A binder for this site on the DUF1266 domain-containing protein from Marinobacter had to meet a chemically mixed surface. Its helices and loops place acidic side chains and polar backbone groups beside tryptophans, prolines and aliphatic residues, and any polar group buried at the interface gives up its water. The effects on binding described here are plausible, but they and the structures behind them were computed, not measured.

The target sequence was: MTDFALTEEQRQWLFGLSSPMVAINVDAEASYLEPAMWPDHKTPEFLALEDSWGISNRDDLLSTVAQMTDDGHATSIPTDYWRWPQQTPSERAQARACPDPEPQHLLETFVDRTAVLTGQGGIRAWDLARMGFLLRSGYFLSYLDEAEMLHLHLQLALRARYWYQSWDQYLAGFLCGRLLWRTLNCDSADEVAELLLGNAAQEWLEPLFRELNTAFTNPANSLPWDLELPHSERPDSLPEMLT

The starting nanobody (VHH) was: QVQLQESGGGLVQAGGSLTLSCAVSGLKLSTNRVGWFRQAPGKEREFVAAIYVRFGITYYTDSVKGRFTISRDNAKNTVFLQMNSLKPEDTAVYYCAAPRNEFPGLYSNEKIYKYWGQGTQVTVSS

Computed backbone of the complex, before any changes:
Amino acid sequence: MTDFALTEEQRQWLFGLSSPMVAINVDAEASYLEPAMWPDHKTPEFLALEDSWGISNRDDLLSTVAQMTDDGHATSIPTDYWRWPQQTPSERAQARACPDPEPQHLLETFVDRTAVLTGQGGIRAWDLARMGFLLRSGYFLSYLDEAEMLHLHLQLALRARYWYQSWDQYLAGFLCGRLLWRTLNCDSADEVAELLLGNAAQEWLEPLFRELNTAFTNPANSLPWDLELPHSERPDSLPEMLT
Amino acid sequence: QVQLQESGGGLVQAGGSLTLSCAVSGLKLSTNRVGWFRQAPGKEREFVAAIYVRFGITYYTDSVKGRFTISRDNAKNTVFLQMNSLKPEDTAVYYCAAPRNEFPGLYSNEKIYKYWGQGTQVTVSS
Repeated sequence: MTDFALTEEQRQWLFGLSSPMVAINVDAEASYLEPAMWPDHKTPEFLALEDSWGISNRDDLLSTVAQMTDDGHATSIPTDYWRWPQQTPSERAQARACPDPEPQHLLETFVDRTAVLTGQGGIRAWDLARMGFLLRSGYFLSYLDEAEMLHLHLQLALRARYWYQSWDQYLAGFLCGRLLWRTLNCDSADEVAELLLGNAAQEWLEPLFRELNTAFTNPANSLPWDLELPHSERPDSLPEMLT
Repeated sequence: QVQLQESGGGLVQAGGSLTLSCAVSGLKLSTNRVGWFRQAPGKEREFVAAIYVRFGITYYTDSVKGRFTISRDNAKNTVFLQMNSLKPEDTAVYYCAAPRNEFPGLYSNEKIYKYWGQGTQVTVSS
């Protein structure tokens, strides 16, 4: 038993951090509000955690969350959102004026166009939302109990509030991160340009953006970003992580 | 359809150098990650180095930092591992590997790598 207790609004707020992953999975019956994310009648085999994430047990899950929460795609895809607020208008204009862009220059152009939306947190939300997805999926698969899942979610919330000032910034960070992640499979600079700066971006993101903004059960649509969250003591069953 | 083939292994004296090659076919190398792993006799396979092929971002396990360099040649669909200042403890079968899908997990987690080469032996004599 823990002394730790969350109100219903606090629990919902935490699940808002993985709401973009719910939106991607609504056709598979993912729920914004269910702690385990999926209904009980789903079978564990439909989750492709081993194939996609290399996660086949609790230790794999914990190792992945422990490392990728702070050292995921936000650090491995070379974007400089943290630098954008300090650039002068001339510096930004120079970054845009490239007649024959290399893939890295295309990423820099994308950052310049989107940094006002994400703030300095950039694509950190892409990692945080996916870690929230892994925590709720781990609970579904019985790799974690509820207290462990909620404790680790609070550690994600501390990071989300460190990087972002609003649900809008957080969700923009996720959408930008998803698009940048897709460039990892592009074969040429032309494909990167089409994906990041052309019509493919709209086709890829529009259904997700519409779901996120219209789902009335999505906590990000109803709860304030600055909702008070409690401190959580680490359950004895959980190793020290995400301090 | 996807194939990875290592080459360049052999016997070398401590302090020497070798360059391993990983030729990749059937995969879009220019947009994906390639990793090198190694397995010493009686030991578990361990991560050595990885590269995000498009952006040239590299990762190394601590024991090889400063001695090994991973690189690529997009025109030849080939990834290289330059191994300098070799030590007897670097003796192992070296494998290159690539993930299959768009959700790569932790770059050092061998379970995300779905395509593997046959391996090439590196032996470092003292």

Residues are numbered sequentially along each chain, not by an antibody scheme. All replacements were in the binder, and each variant was made from and compared with the current lead, initially the starting design.

The first variant, S30L+E102A+G105Y, reduced predicted binding and was discarded. Binder E102 in CDR3 had formed a salt bridge with target R182, while G105 had grazed target S52, W53 and M68. A tyrosine may have been too bulky there, but the variant could not be placed reliably on the target, so its contacts were unknown.

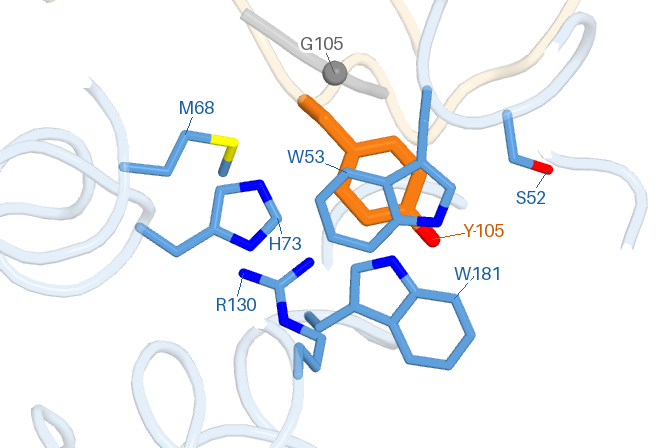
G105Y beside target S52, W53 and M68, with the old side chain in gray, the new one in orange and target residues in blue. Each close-up shows one of several predicted models, with close polar atoms joined by dashes; the text follows the consensus of the predictions, so the two can differ.

With R54I in CDR2, predicted binding was improved, and this variant became the current lead. The arginine had hydrogen-bonded to the backbone of target C186 and D187. Isoleucine gave up those bonds, kept the packing on target S188 and V192, and added target P103. This partly nonpolar patch seemed to suit a compact hydrocarbon better than a flexible, charged side chain that is costly to desolvate.

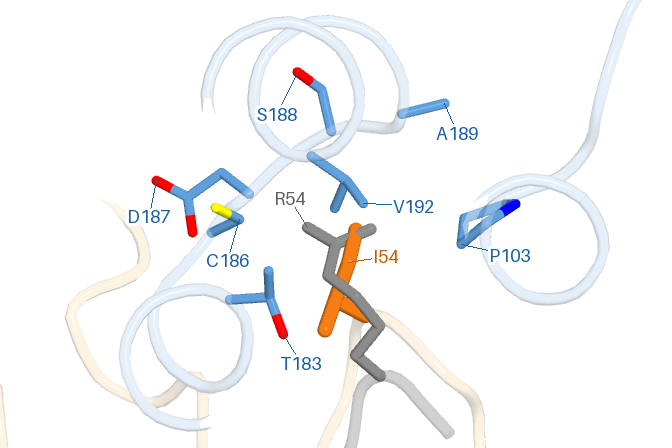
R54I among target P103, C186, D187, S188 and V192.

T31R+N101G+F103V+P104Q was predicted to boost binding greatly and was carried forward. In CDR1, R31 replaced a threonine without a steady partner, forming salt bridges with target D187 and E191 and hydrogen bonds with target N185. Q104 kept proline's contacts with target S52, W53 and R130, while adding packing on target W181, backbone bonds to S52 and a side-chain bond to R130. Unlike proline, glutamine offers a backbone NH and a side-chain amide, which plausibly helped. V103 retained a backbone bond to target W181, and G101 made little contact. No single replacement could be credited.

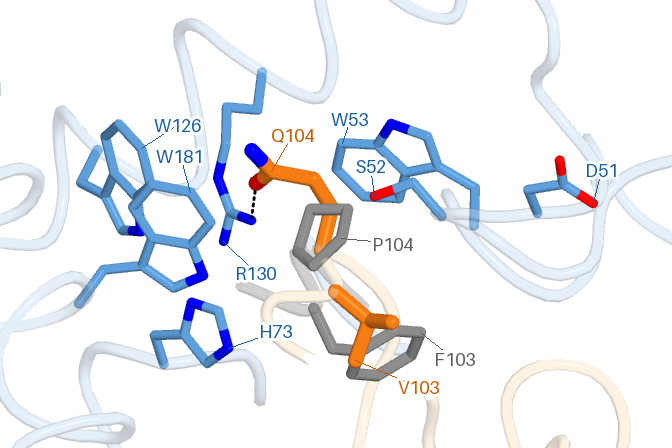
P104Q and F103V with target S52, W53, R130 and W181.

S30N+R31S+G101S left predicted binding essentially unchanged and was not retained. All three new residues touched the target only lightly, and both salt bridges of R31 disappeared. A new bridge between binder R100 and target D51 may have compensated, or R31 may have mattered less than its contacts implied.

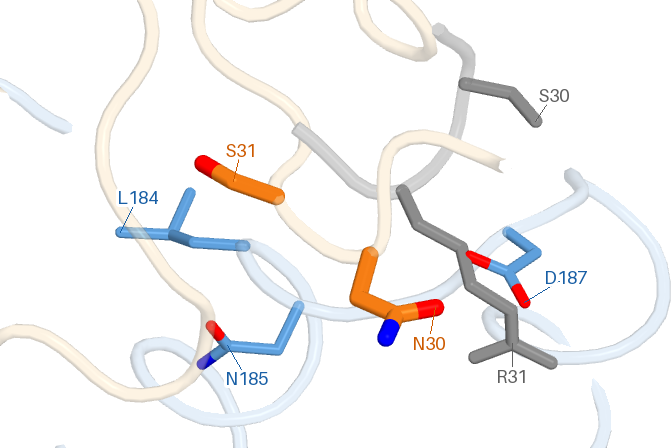
R31S and S30N near target L184, N185 and D187, with the old binder laid onto the new pose.

The modelled interface deteriorated sharply with R31G+I57L+E102G+Q104F, so the lead stood. The glycines removed salt bridges to target D187, E191 and R182, whereas L57 still rested on target P78. F104 preserved the packing of glutamine but could not supply its side-chain hydrogen bond to target R130, one possible source of the loss.

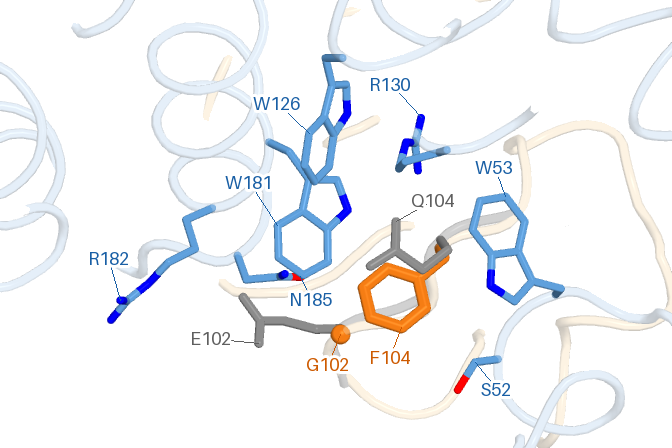
Q104F and E102G with target S52, W53, R130, W181 and R182.

Y52S+I54L+N109H+K111T was expected to reduce affinity greatly and was rejected. Binder S52 scarcely reached target L184, on which the tyrosine had packed, and L54 lost contact with target L184, D187 and V192. T111 could not maintain the salt bridge to target D60. New hydrogen bonds from H109 to target G54 and S63 apparently did not offset the lost packing and charge pairing.

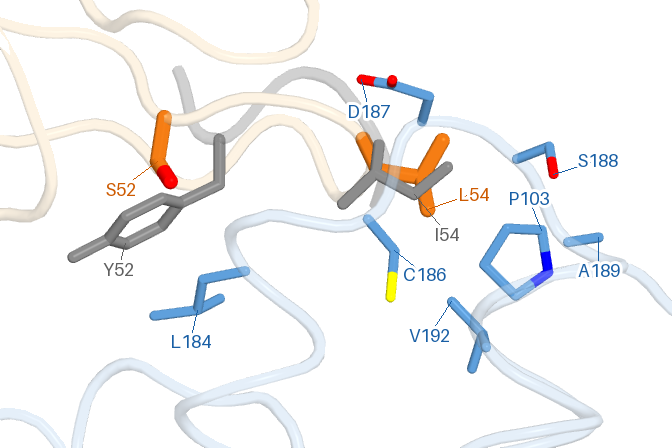
I54L and Y52S beside target P103, L184, C186 and S188.

For R31N+Y52H+K111R, predicted binding was reduced, and the lead was kept. R111 preserved the salt bridge to target D60, and H52 both packed on target L184 and bonded to its backbone. However, N31 lost the arginine's interactions, and binder K28 lost its bridge to target D187. A broadly loosened CDR1 or the smaller ring at position 52 could have been responsible.

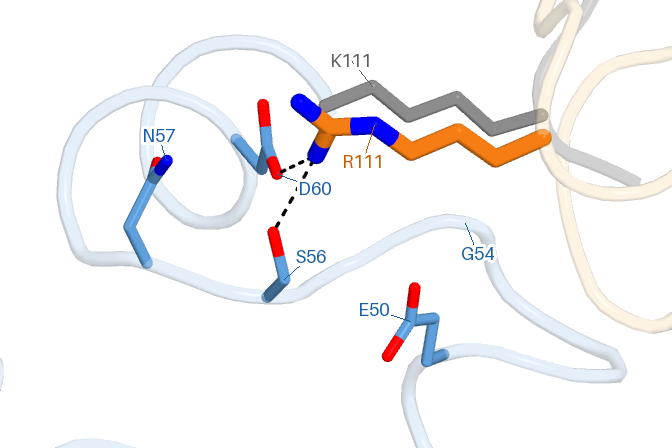
K111R near target G54, S56 and D60.

E102G alone produced no appreciable change in predicted binding and was not adopted. It removed the salt bridge to target R182 and most of the packing on target W181 and N185. That bridge therefore seemed dispensable, as ion pairs competing with water often are, and the earlier large loss involving E102G probably depended on the accompanying replacements.

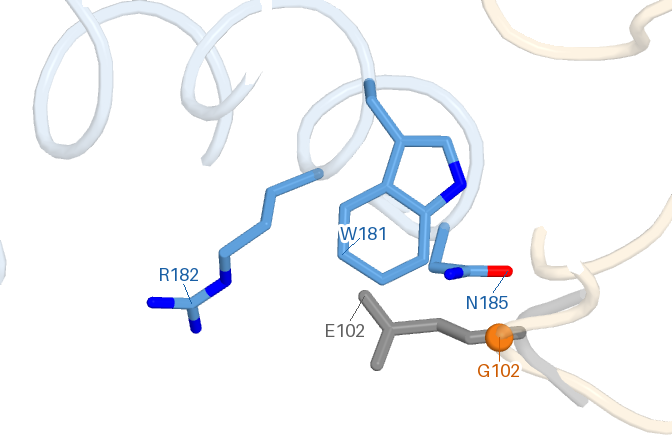
E102G beside target W181, R182 and N185.

S30N+F55L+E102D+S108N was expected to enhance affinity and became the current lead. N30 and D102 each hydrogen-bonded to target N185, with D102 retaining the bridge to target R182. N108 bonded to target Q67, which serine had only brushed. These short polar side chains may have outweighed the lost packing at position 55, where leucine kept only target V192 of phenylalanine's partners.

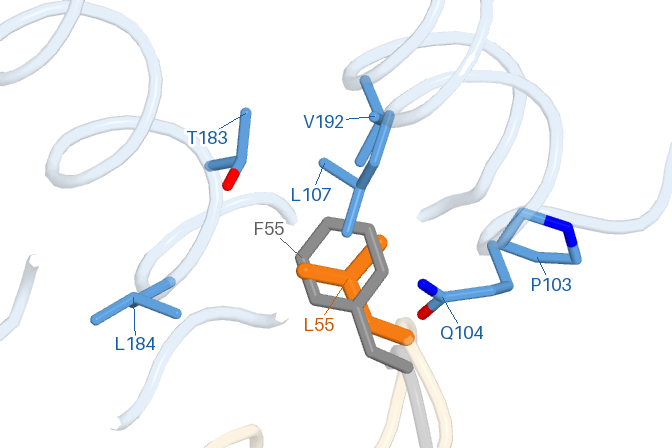
F55L among target P103, L107, L184 and V192.

Y52F+Q104K+L106A+Y107L was predicted to diminish binding severely and was set aside. K104 packed much as glutamine had, but lost the side-chain bond to target R130 and brought a like charge near it. A106 no longer reached target Q67 or G72, L107 largely withdrew from target S76, and F52 remained on target L184. Poorer polar matching and thinner CDR3 packing were both plausible causes.

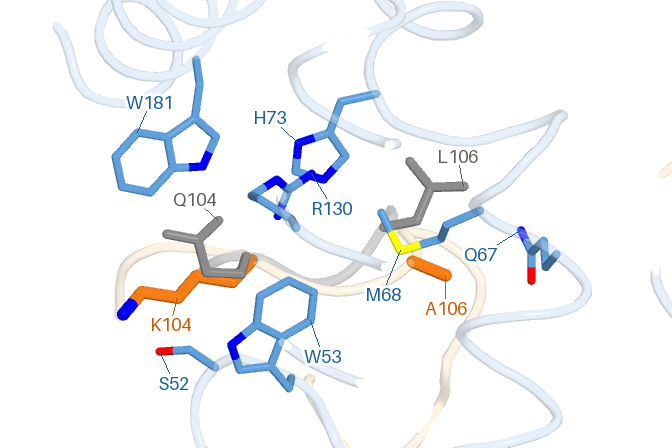
Q104K and L106A with target W53, Q67, M68 and R130.

With R33L+G56A+P99V, the modelled interface improved, and all three replacements were carried forward. None of the new residues contacted the target steadily, and R33 had only skimmed target L184 and N185. Elsewhere, binder K28 regained its bridge to target D187, and N30 switched from target N185 to the D187 backbone. Direct contacts did not explain the gain, which may have reflected altered loop conformation.

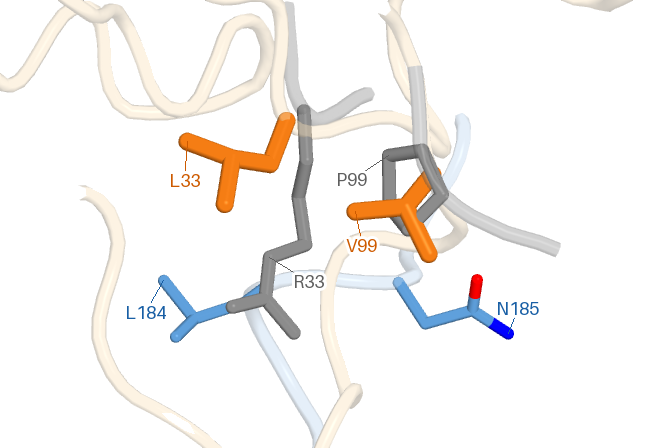
R33L and P99V with target L184 and N185.

A large reduction in predicted binding followed R31H+I54W+D102Y+G105L, leaving the lead in place. H31 lost the bridge to target E191, and W54 moved off target L184 and C186 onto P103 and A189. Y102 kept the existing packing. L105 lost glycine's backbone bond to target S52 and bonded to target H73 instead, suggesting that a side chain here displaced the loop.

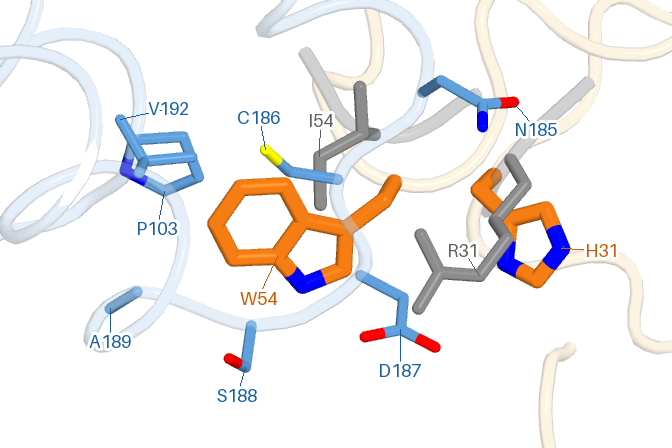
I54W and R31H near target P103, N185, D187 and A189.

N30L+I54V+V103F+G105L caused the modelled interface to deteriorate greatly and was dropped. L30 lost the hydrogen bond to target D187, and V54 packed only on target T183. Binder positions 103 and 105 lost their backbone bonds to target W181 and S52, respectively. Because phenylalanine at 103 had made that bond in earlier leads, the disruption probably involved L105 or the combined bulk.

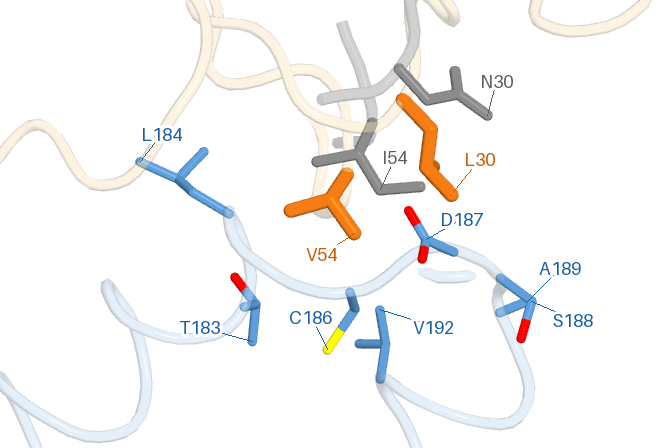
I54V and N30L beside target T183, D187 and S188.

Predicted binding was about the same with I54V+I57V+K111R+I112V, which did not displace the lead. The valines retained most of the isoleucine contacts: V54 with target L184, C186 and S188, V57 with target P78, and V112 with target W53. R111 still paired with target D60. These positions appeared to tolerate modest size changes that conserved their chemistry.

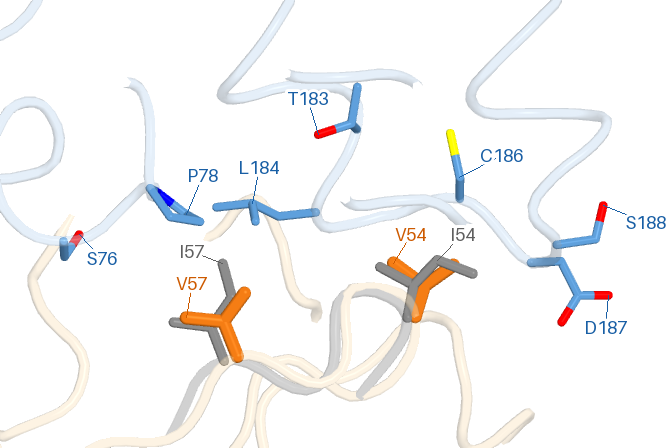
I54V and I57V with target P78, L184, C186 and S188.

R31S+I54V+D102E+Q104L was expected to reduce affinity sharply and was not kept. L104 left glutamine's site among target S52, W53, R130 and W181 for target H73, S76 and I77, while S31 lost the bridge to target E191. Since S31, V54 and E102 had each been tolerated in other backgrounds, loss of the glutamine was the likeliest cause.

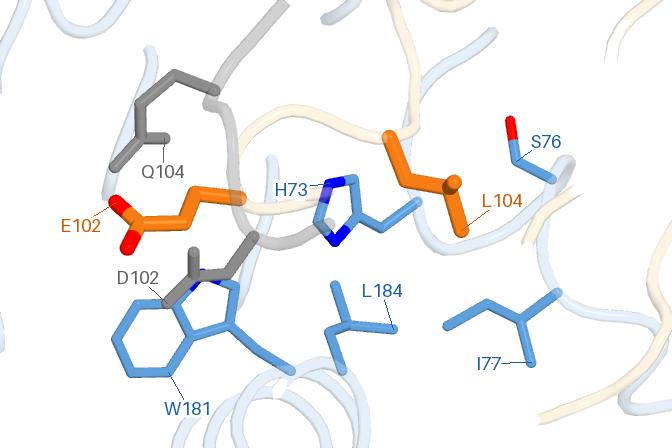
Q104L and D102E near target H73, S76, I77 and W181, with the old binder laid onto the new pose.

R31S+D102G+V103G+Y107P diminished predicted binding and was rejected. S31 bonded to target D187 but lost the bridge to E191, G102 gave up packing on target W181 and N185, and P107 had no lasting contact. G103 kept its backbone bond to target W181, although binder Q104 lost one to target S52. A run of glycines may have left CDR3 too flexible.

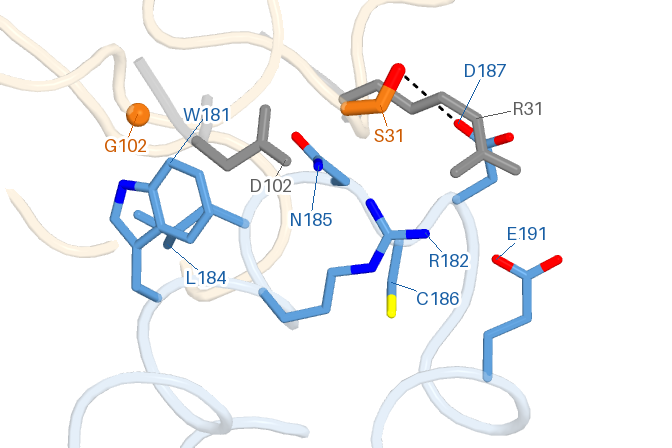
R31S and D102G with target W181, N185, D187 and E191.

The best design overall was thus the lead established by R33L+G56A+P99V, whose modelled interface was confidently placed and whose predicted binding was greatly improved over the start. It carried S30N+T31R+R33L+R54I+F55L+G56A+P99V+N101G+E102D+F103V+P104Q+S108N.

Its sequence was: QVQLQESGGGLVQAGGSLTLSCAVSGLKLNRNLVGWFRQAPGKEREFVAAIYVILAITYYTDSVKGRFTISRDNAKNTVFLQMNSLKPEDTAVYYCAAVRGDVQGLYNNEKIYKYWGQGTQVTVSS

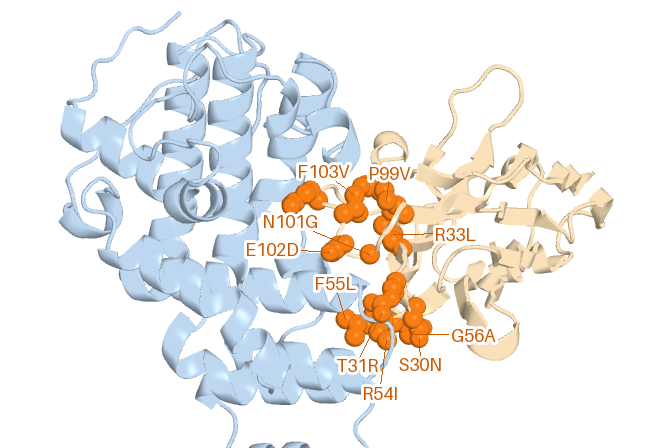
The final complex, with the target in pale blue, the binder in pale orange and side chains that differ from the start as orange spheres.

Taken together, the predictions favored a CDR3 whose backbone at positions 103 to 105 hydrogen-bonded to target S52, R130 and W181, with glutamine at 104 adding a side-chain bond to R130 and glycine at 105. Around this centre they favored a medium-sized aliphatic residue at 54, isoleucine or valine, against target L184 to S188, and similar side chains at 57 and 112 against target P78 and W53. Tyrosine at 52 covered target L184, leucine at 106 covered target Q67 and M68, and lysine or arginine at 111 paired with target D60. Short polar residues at 30 and 108 supplied further hydrogen bonds. Binder K28 and R31 complemented target D187 and E191, although the salt bridges from position 31, like that from 102, could be lost without a clear penalty.

The predictions argued against hydrophobic or positively charged replacements for Q104, bulky side chains at 105, arginine or tryptophan at 54, replacement of Y52, and a longer run of glycines in CDR3. Most of these preferences came from combined replacements, so they remain inferences about the individual positions.